Side-chain replacements in a minibinder against a spider venom protein

The starting design is an 88-residue helical minibinder that lays its second and third helices against a spider venom protein from Araneoidea. None of these binders has been made or assayed, so all structures and binding effects are predictions.

Target: MGGSFNKEPPRDVKPAFDKYVELNGVNGLLPATRFKNWLTEAFILGQDTEVTPVDIENVLSSNNIDRNGMNFDDFKKCVKDLAKGKKKRETRMINSLVSAAEANCGCSTCKGHP

Starting design: PSPRERFLRRLRRILERILRRLRREPGEISPAELERYERIHRRALREADEIEEEAADEEDEALSEAIRRANIALVRARKALEAAAAAQ

Predicted starting complex, target first:
């Protein structure tokens, strides 16, 4: 009934992370505020979602993210911890973040600035 | 069709309806209508997670693609509304 293979492979989130750092970052780091906005745009955080602002603060704190922000390894760890702590699928979270970035950044070769 | 398959099909139809509305007339959606579609999308994602948990981890590619496309369309519609409001 489903296809012979229906598991969604992980999408590559690194280009999106790099673009957001280019646009909104300081010293190569993604600000915590941009991370939260990205989660909102990915429909991971919002009204009626299982992930809450407290969950985000807990994950940031447990990963020692200070006000300077996060590098890519920090970002990956925060997403992994959030998924694990809320029993959500990490792959779906990553793919949702990529989808939100596609909407904001578009094709990187096209510059994404109309 | 199984109950899981029926739920997945319903979720796909909901997401595809959102996509069709936003692709057809992207600049004519009101803020209230867009907020309603955003709420529907969030609920569909919650239901998708619940169904996949019950089905021992299988992810439906067609549903995932519908989620992706609706997500992109909703973010773009929201950005367009915000840009229009800022220009006033």

Binder residues E38, H41, R42, L45, N71 and L74 gather around the target's F43, while the binder's I72, V75 and R76 rest against the target helix bearing A103. Salt bridges join binder D49 and E52 to a basic target patch (K88, R89 and R92), binder R68 to target E102, and binder K79 to target E41. Every replacement below is made in the best binder so far, the current lead, and judged against it.

D49E+K79Y leaves the predicted hold on the target far looser than that of the starting design, which stays the current lead. D49 pairs with target K88 and R92, and K79 with target E41. Lengthening the acid and removing the lysine's charge could upset both sets of bridges, but the variant has no reliable pose in which to check.

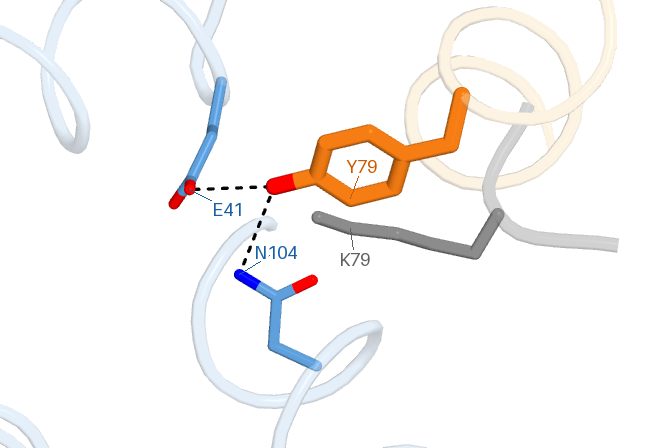
K79Y near target E41 and N104, with the old side chain gray, the new one orange and target residues blue. In every panel, a dashed line is a polar contact in that particular model; the text goes by what most predictions agree on, which may be fewer bonds.

Carrying E52Y+E59S+L74W, the binder is predicted to interact far more weakly, and the design is dropped. In the current lead, E52 bridges to target R89 and R92, loop residue E59 lies against target R89, and L74 touches target F43. The variant cannot be placed with confidence. Lost charge and crowding by tryptophan are both plausible causes.

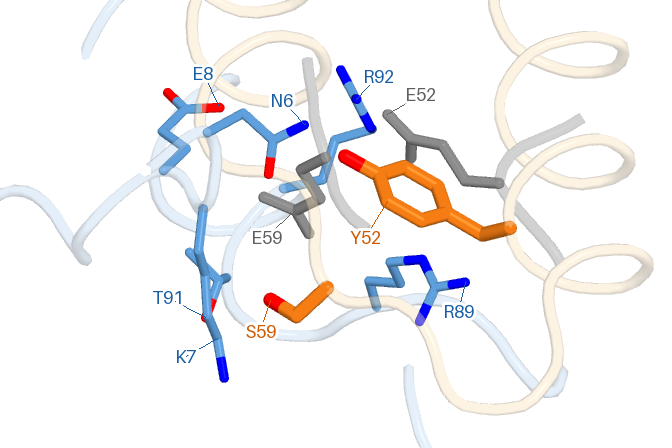
E52Y and E59S, overlaid on the earlier pose, with target E8, R89 and R92.

For E61P, predicted affinity goes up, and this design becomes the current lead. Position 61 lies near the start of helix 3 and touches target N6 with either side chain. Elsewhere, binder I67 gains contact with target R92, while binder L45 leaves target F43. Proline often suits the first turn of a helix, so the benefit may come from a steadier backbone.

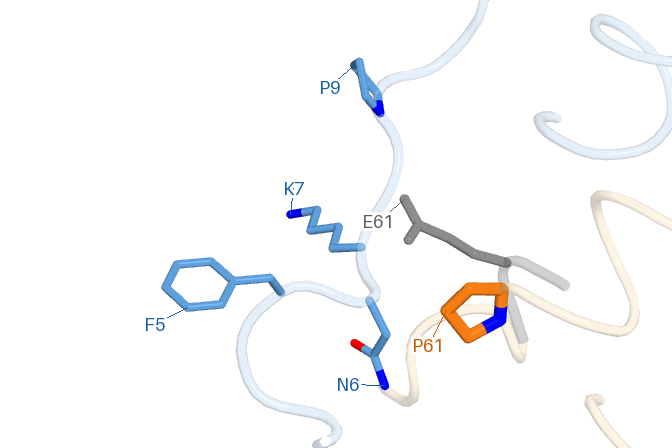
E61P beside target F5, N6, K7 and P9.

R68K+I72T loosens the modelled grip greatly, so neither replacement is kept. On helix 3, R68 sits near the like-charged target R11, and I72 rests on target S99 and E102. Afterwards K68 only grazes target R11 and S99, and T72 hardly reaches target S99 and A103. Both new side chains are smaller and probably leave this stretch underfilled.

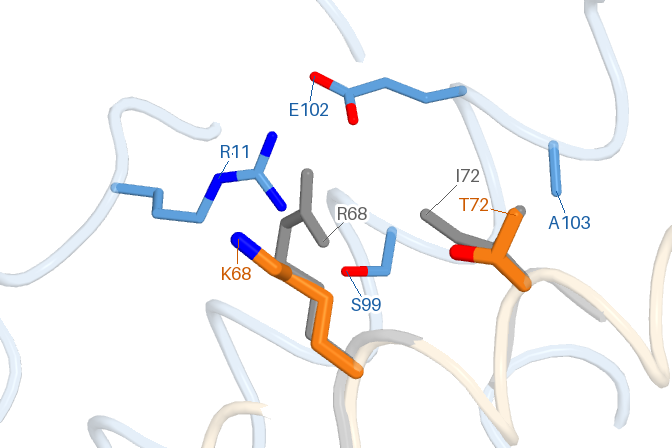
R68K and I72T facing target R11, S99, E102 and A103.

With R42N+R76H, the computed interaction is much weaker, and the current lead stands. N42 on helix 2 retains the arginine's hydrogen bond to the backbone of target Q47, and H76 stays against target A103, adding a bond to its backbone. These local contacts do not explain the drop, though binder D49 and I67 do lose their packing against target K88 and R92.

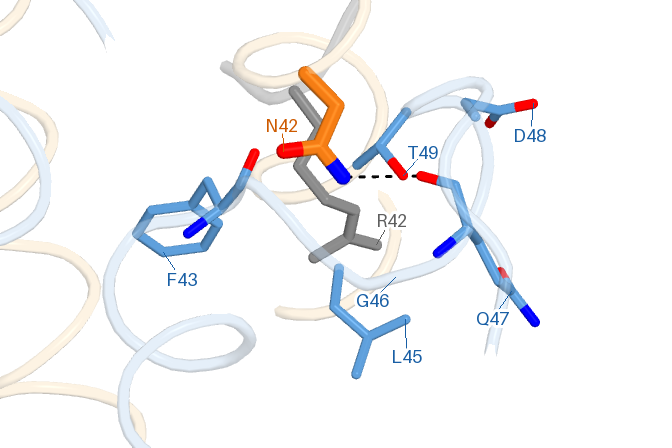
R42N with target F43, Q47, D48 and T49.

A32R+N71K+A84V registers a rise in predicted affinity, and all three are carried forward. Positions 32 and 84 make no lasting target contact before or after, and K71 hydrogen bonds to target S96 as N71 does. The pose shifts, however: binder L45 returns to target F43 as binder E38 and R42 leave it, and binder E52 and A56 settle against target R92 and R89. The longer lysine may encourage this new seating, but the credit cannot be divided among the three.

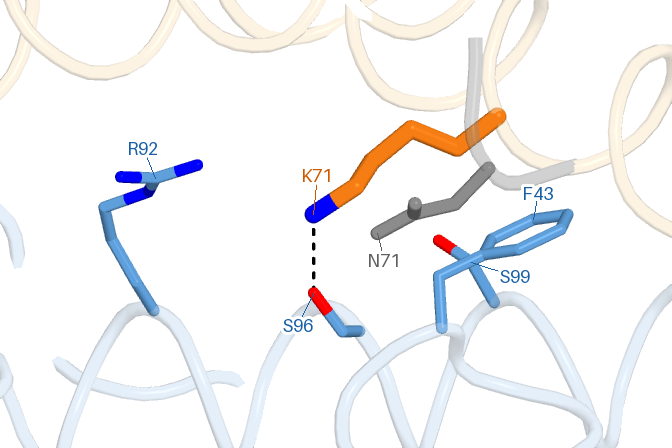
N71K among target F43, R92, S96 and S99.

E52K leaves the expected hold far looser and is discarded. The glutamate on helix 2 lies along target R92 and forms a salt bridge with it, whereas the lysine variant has no dependable pose. The likely reason is that an attraction to the arginine has become a repulsion.

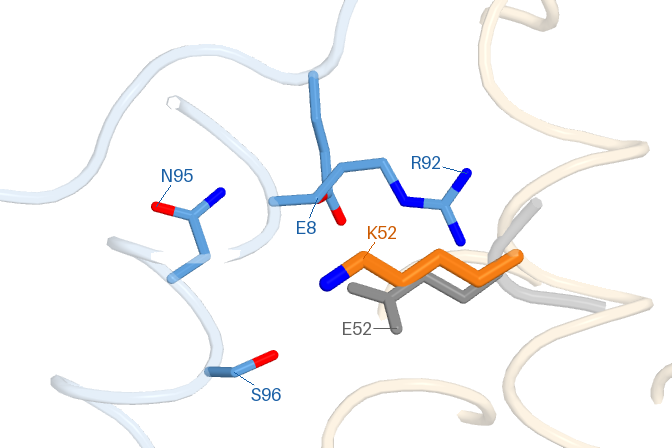
E52K with target E8, R92, N95 and S96.

Carrying L45F, the binder has a far weaker predicted interaction, so leucine stays. L45 sits against target F43, and with phenylalanine there the binder's placement becomes uncertain. Two aromatic rings can stack well, but they need room and the right angle, which this spot may not offer.

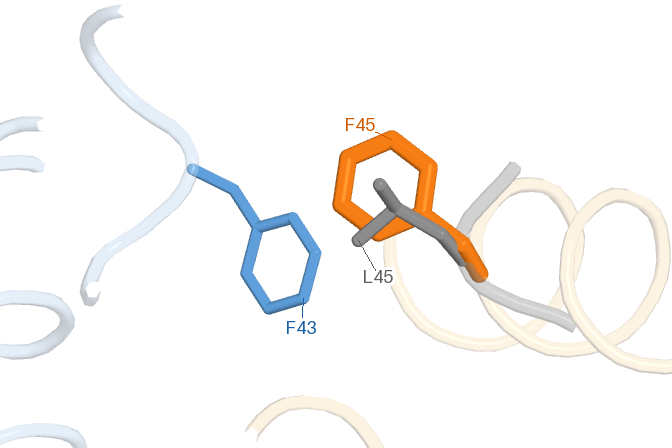
L45F next to target F43.

For E59N+R68H, computed affinity moves up, giving a new current lead. In the loop, E59 only brushes target K7, while N59 rests on target N6. R68 bridges to target E102 but also presses its positive charge against target R11. H68 keeps contact with that arginine and hydrogen bonds to target S99 and E102, and new salt bridges link binder E65 to target R11 and binder R69 to target E102. A mostly neutral histidine seems well suited to a site flanked by opposite charges.

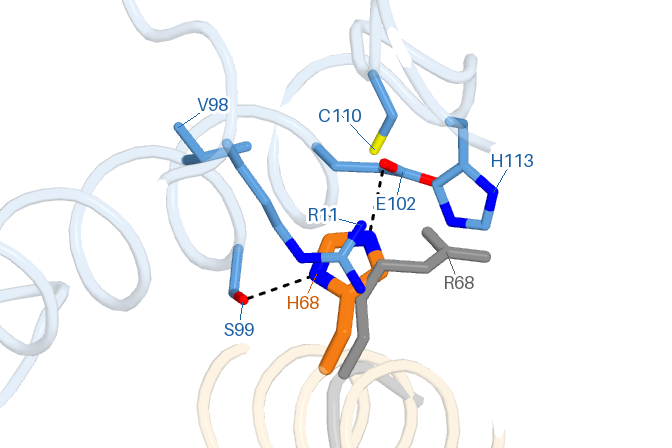
R68H with target R11, V98, S99 and E102.

A56E+H68R makes the predicted hold much looser, and neither is adopted. E56, at the end of helix 2, touches target R92 as well as the target R89 that alanine reaches. Restoring R68 trades the histidine's hydrogen bonds for a salt bridge and puts a positive charge back beside target R11, while binder R69 loses its bridge to target E102. This fits a preference for histidine, although A56E may share the blame.

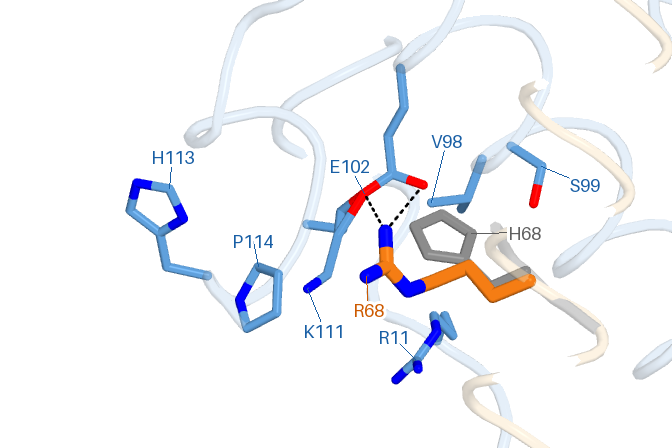
H68R with target R11, V98, S99 and E102.

With N59I+K79A, the modelled interaction is far weaker than that of the current lead, which is retained. I59 gives up target N6 and only skims target K7 and E8. A79 is too short to replace the lysine's salt bridge to target E41 or its hydrogen bond to target N104. Losing that anchor looks the more costly change, though the two are not tested apart.

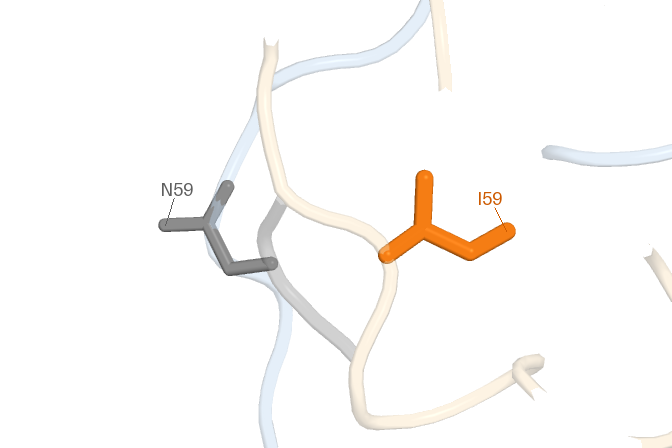
N59I, with the earlier binder overlaid on the new pose and no target residue near enough to draw.

For A55Y, predicted affinity is essentially flat, and alanine is kept. Neither side chain at this helix 2 position makes steady contact with the target, so the added ring apparently has nothing to engage.

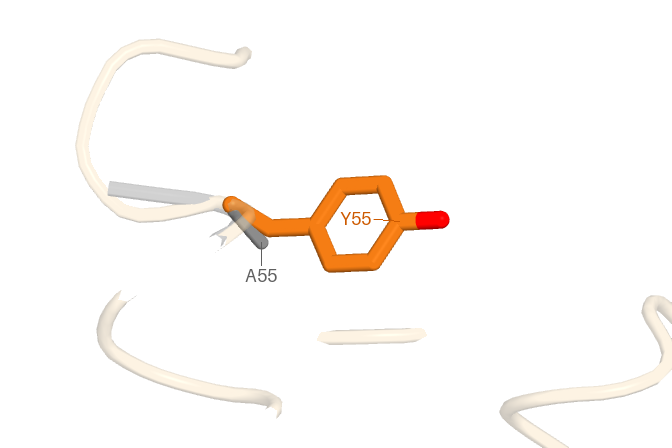
A55Y, with no target residue close enough to show.

E53K+V75E leaves the computed grip far looser, and the design is set aside with no trustworthy pose. In the current lead, E53 bridges to target R92, and V75 nestles among target F43, A100 and A103. One replacement reverses a charge, and the other puts a carboxylate in a nonpolar patch where it would have to shed water. Either could be harmful.

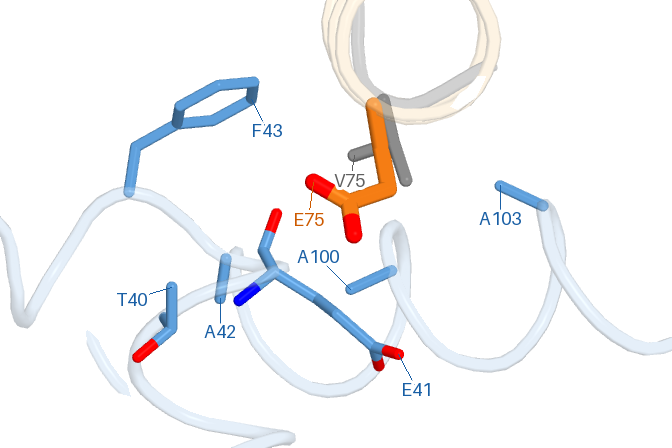
V75E, overlaid on the earlier pose, with target E41, F43, A100 and A103.

Carrying K71L, the binder is expected to interact much more weakly, so lysine remains. K71 hydrogen bonds to target S96 and lies against target S99, and the leucine variant finds no convincing pose. Asparagine and lysine both make that bond and leucine cannot, which suggests that the position needs a polar tip.

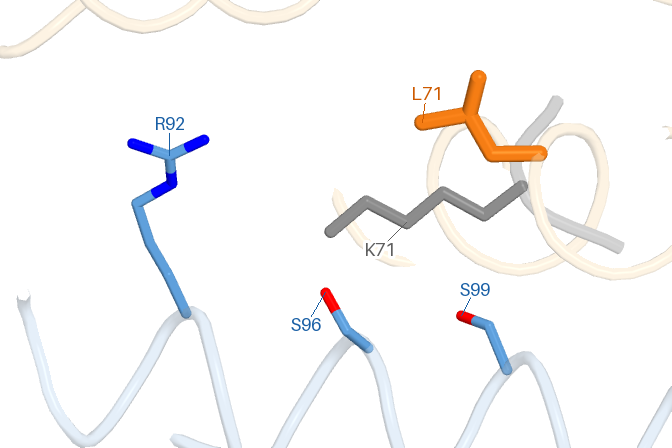
K71L, overlaid on the earlier pose, with target R92, S96 and S99.

For E65M, predicted affinity falls sharply, and the current lead is unchanged. The glutamate's salt bridge to target R11 gives way to a methionine contact with target E102. The binder also shifts, bringing its H68, K71 and I72 onto target F43 while its H41 leaves that ring and its S64 loses a hydrogen bond to target E8. The bridge may help keep helix 3 in register.

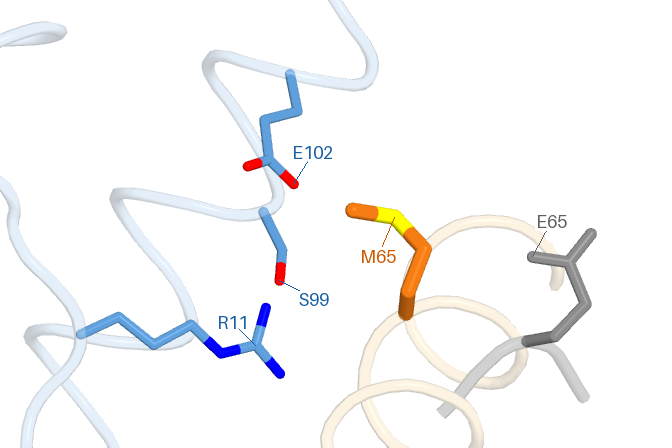
E65M with target R11, S99 and E102, the earlier binder overlaid on the new pose.

N59E leaves the predicted hold about as it was, and N59 stays. The restored glutamate still touches target N6 and also reaches target K7. Because this undoes half of E59N+R68H at no clear cost, the earlier gain is best assigned to R68H.

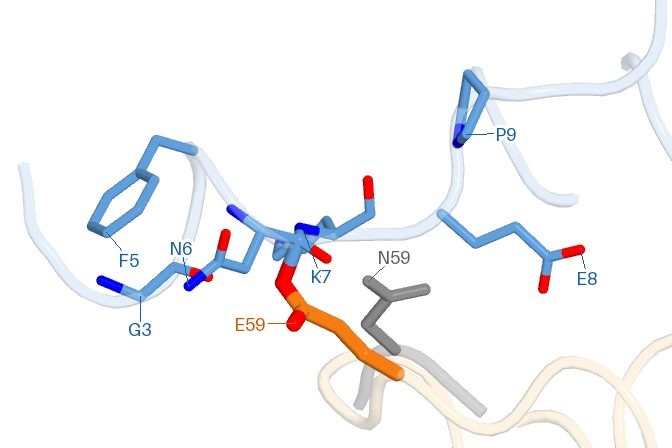
N59E near target N6, K7 and E8.

With E53K alone, the modelled interaction roughly matches that of the current lead, which is kept. The salt bridge to target R92 disappears, and the lysine scarcely reaches that residue. This points to V75E as the main problem in E53K+V75E. It also shows that neighboring bridges can differ in value, since the same reversal at binder position 52 is predicted to be very costly.

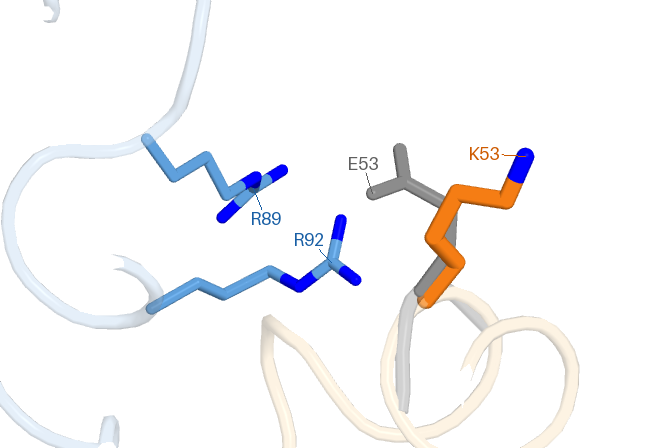
E53K beside target R89 and R92.

The best design overall carries A32R+E59N+E61P+R68H+N71K+A84V. It is predicted to bind far better than the starting design, and its interface is modelled with confidence.

Final design: PSPRERFLRRLRRILERILRRLRREPGEISPRELERYERIHRRALREADEIEEEAADENDPALSEAIHRAKIALVRARKALEAVAAAQ

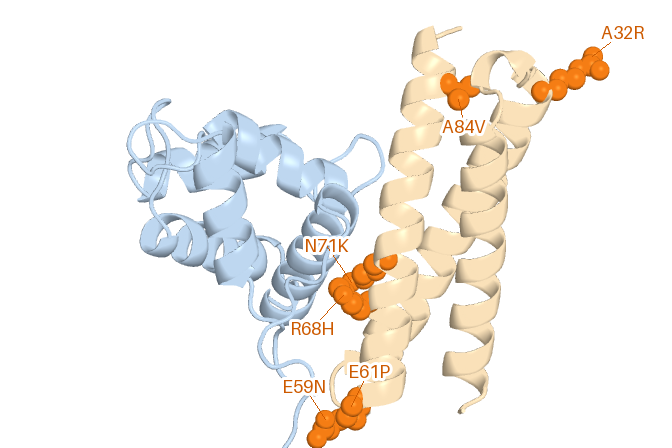
The whole final complex, with the target pale blue, the binder pale orange and side chains that differ from the start as orange spheres.

Against this target, the predictions favor modest nonpolar side chains around target F43 and A103, supplied by binder L45, I72, L74 and V75. Around them they favor an acid at binder position 52 for target R92, another at 65 for target R11, and probably a lysine at 79 for target E41. Along helix 3, they prefer histidine at 68 between target R11 and E102, a hydrogen bond donor at 71 for target S96, and proline at 61 near the start of the helix.

The changes they disfavor in the binder are phenylalanine at 45, a positive charge at 52 or 68, nonpolar replacements at 65 or 71 and, by inference, an acid at 75. Binder positions 53, 55 and 59 look more forgiving, at least for the single replacements tried.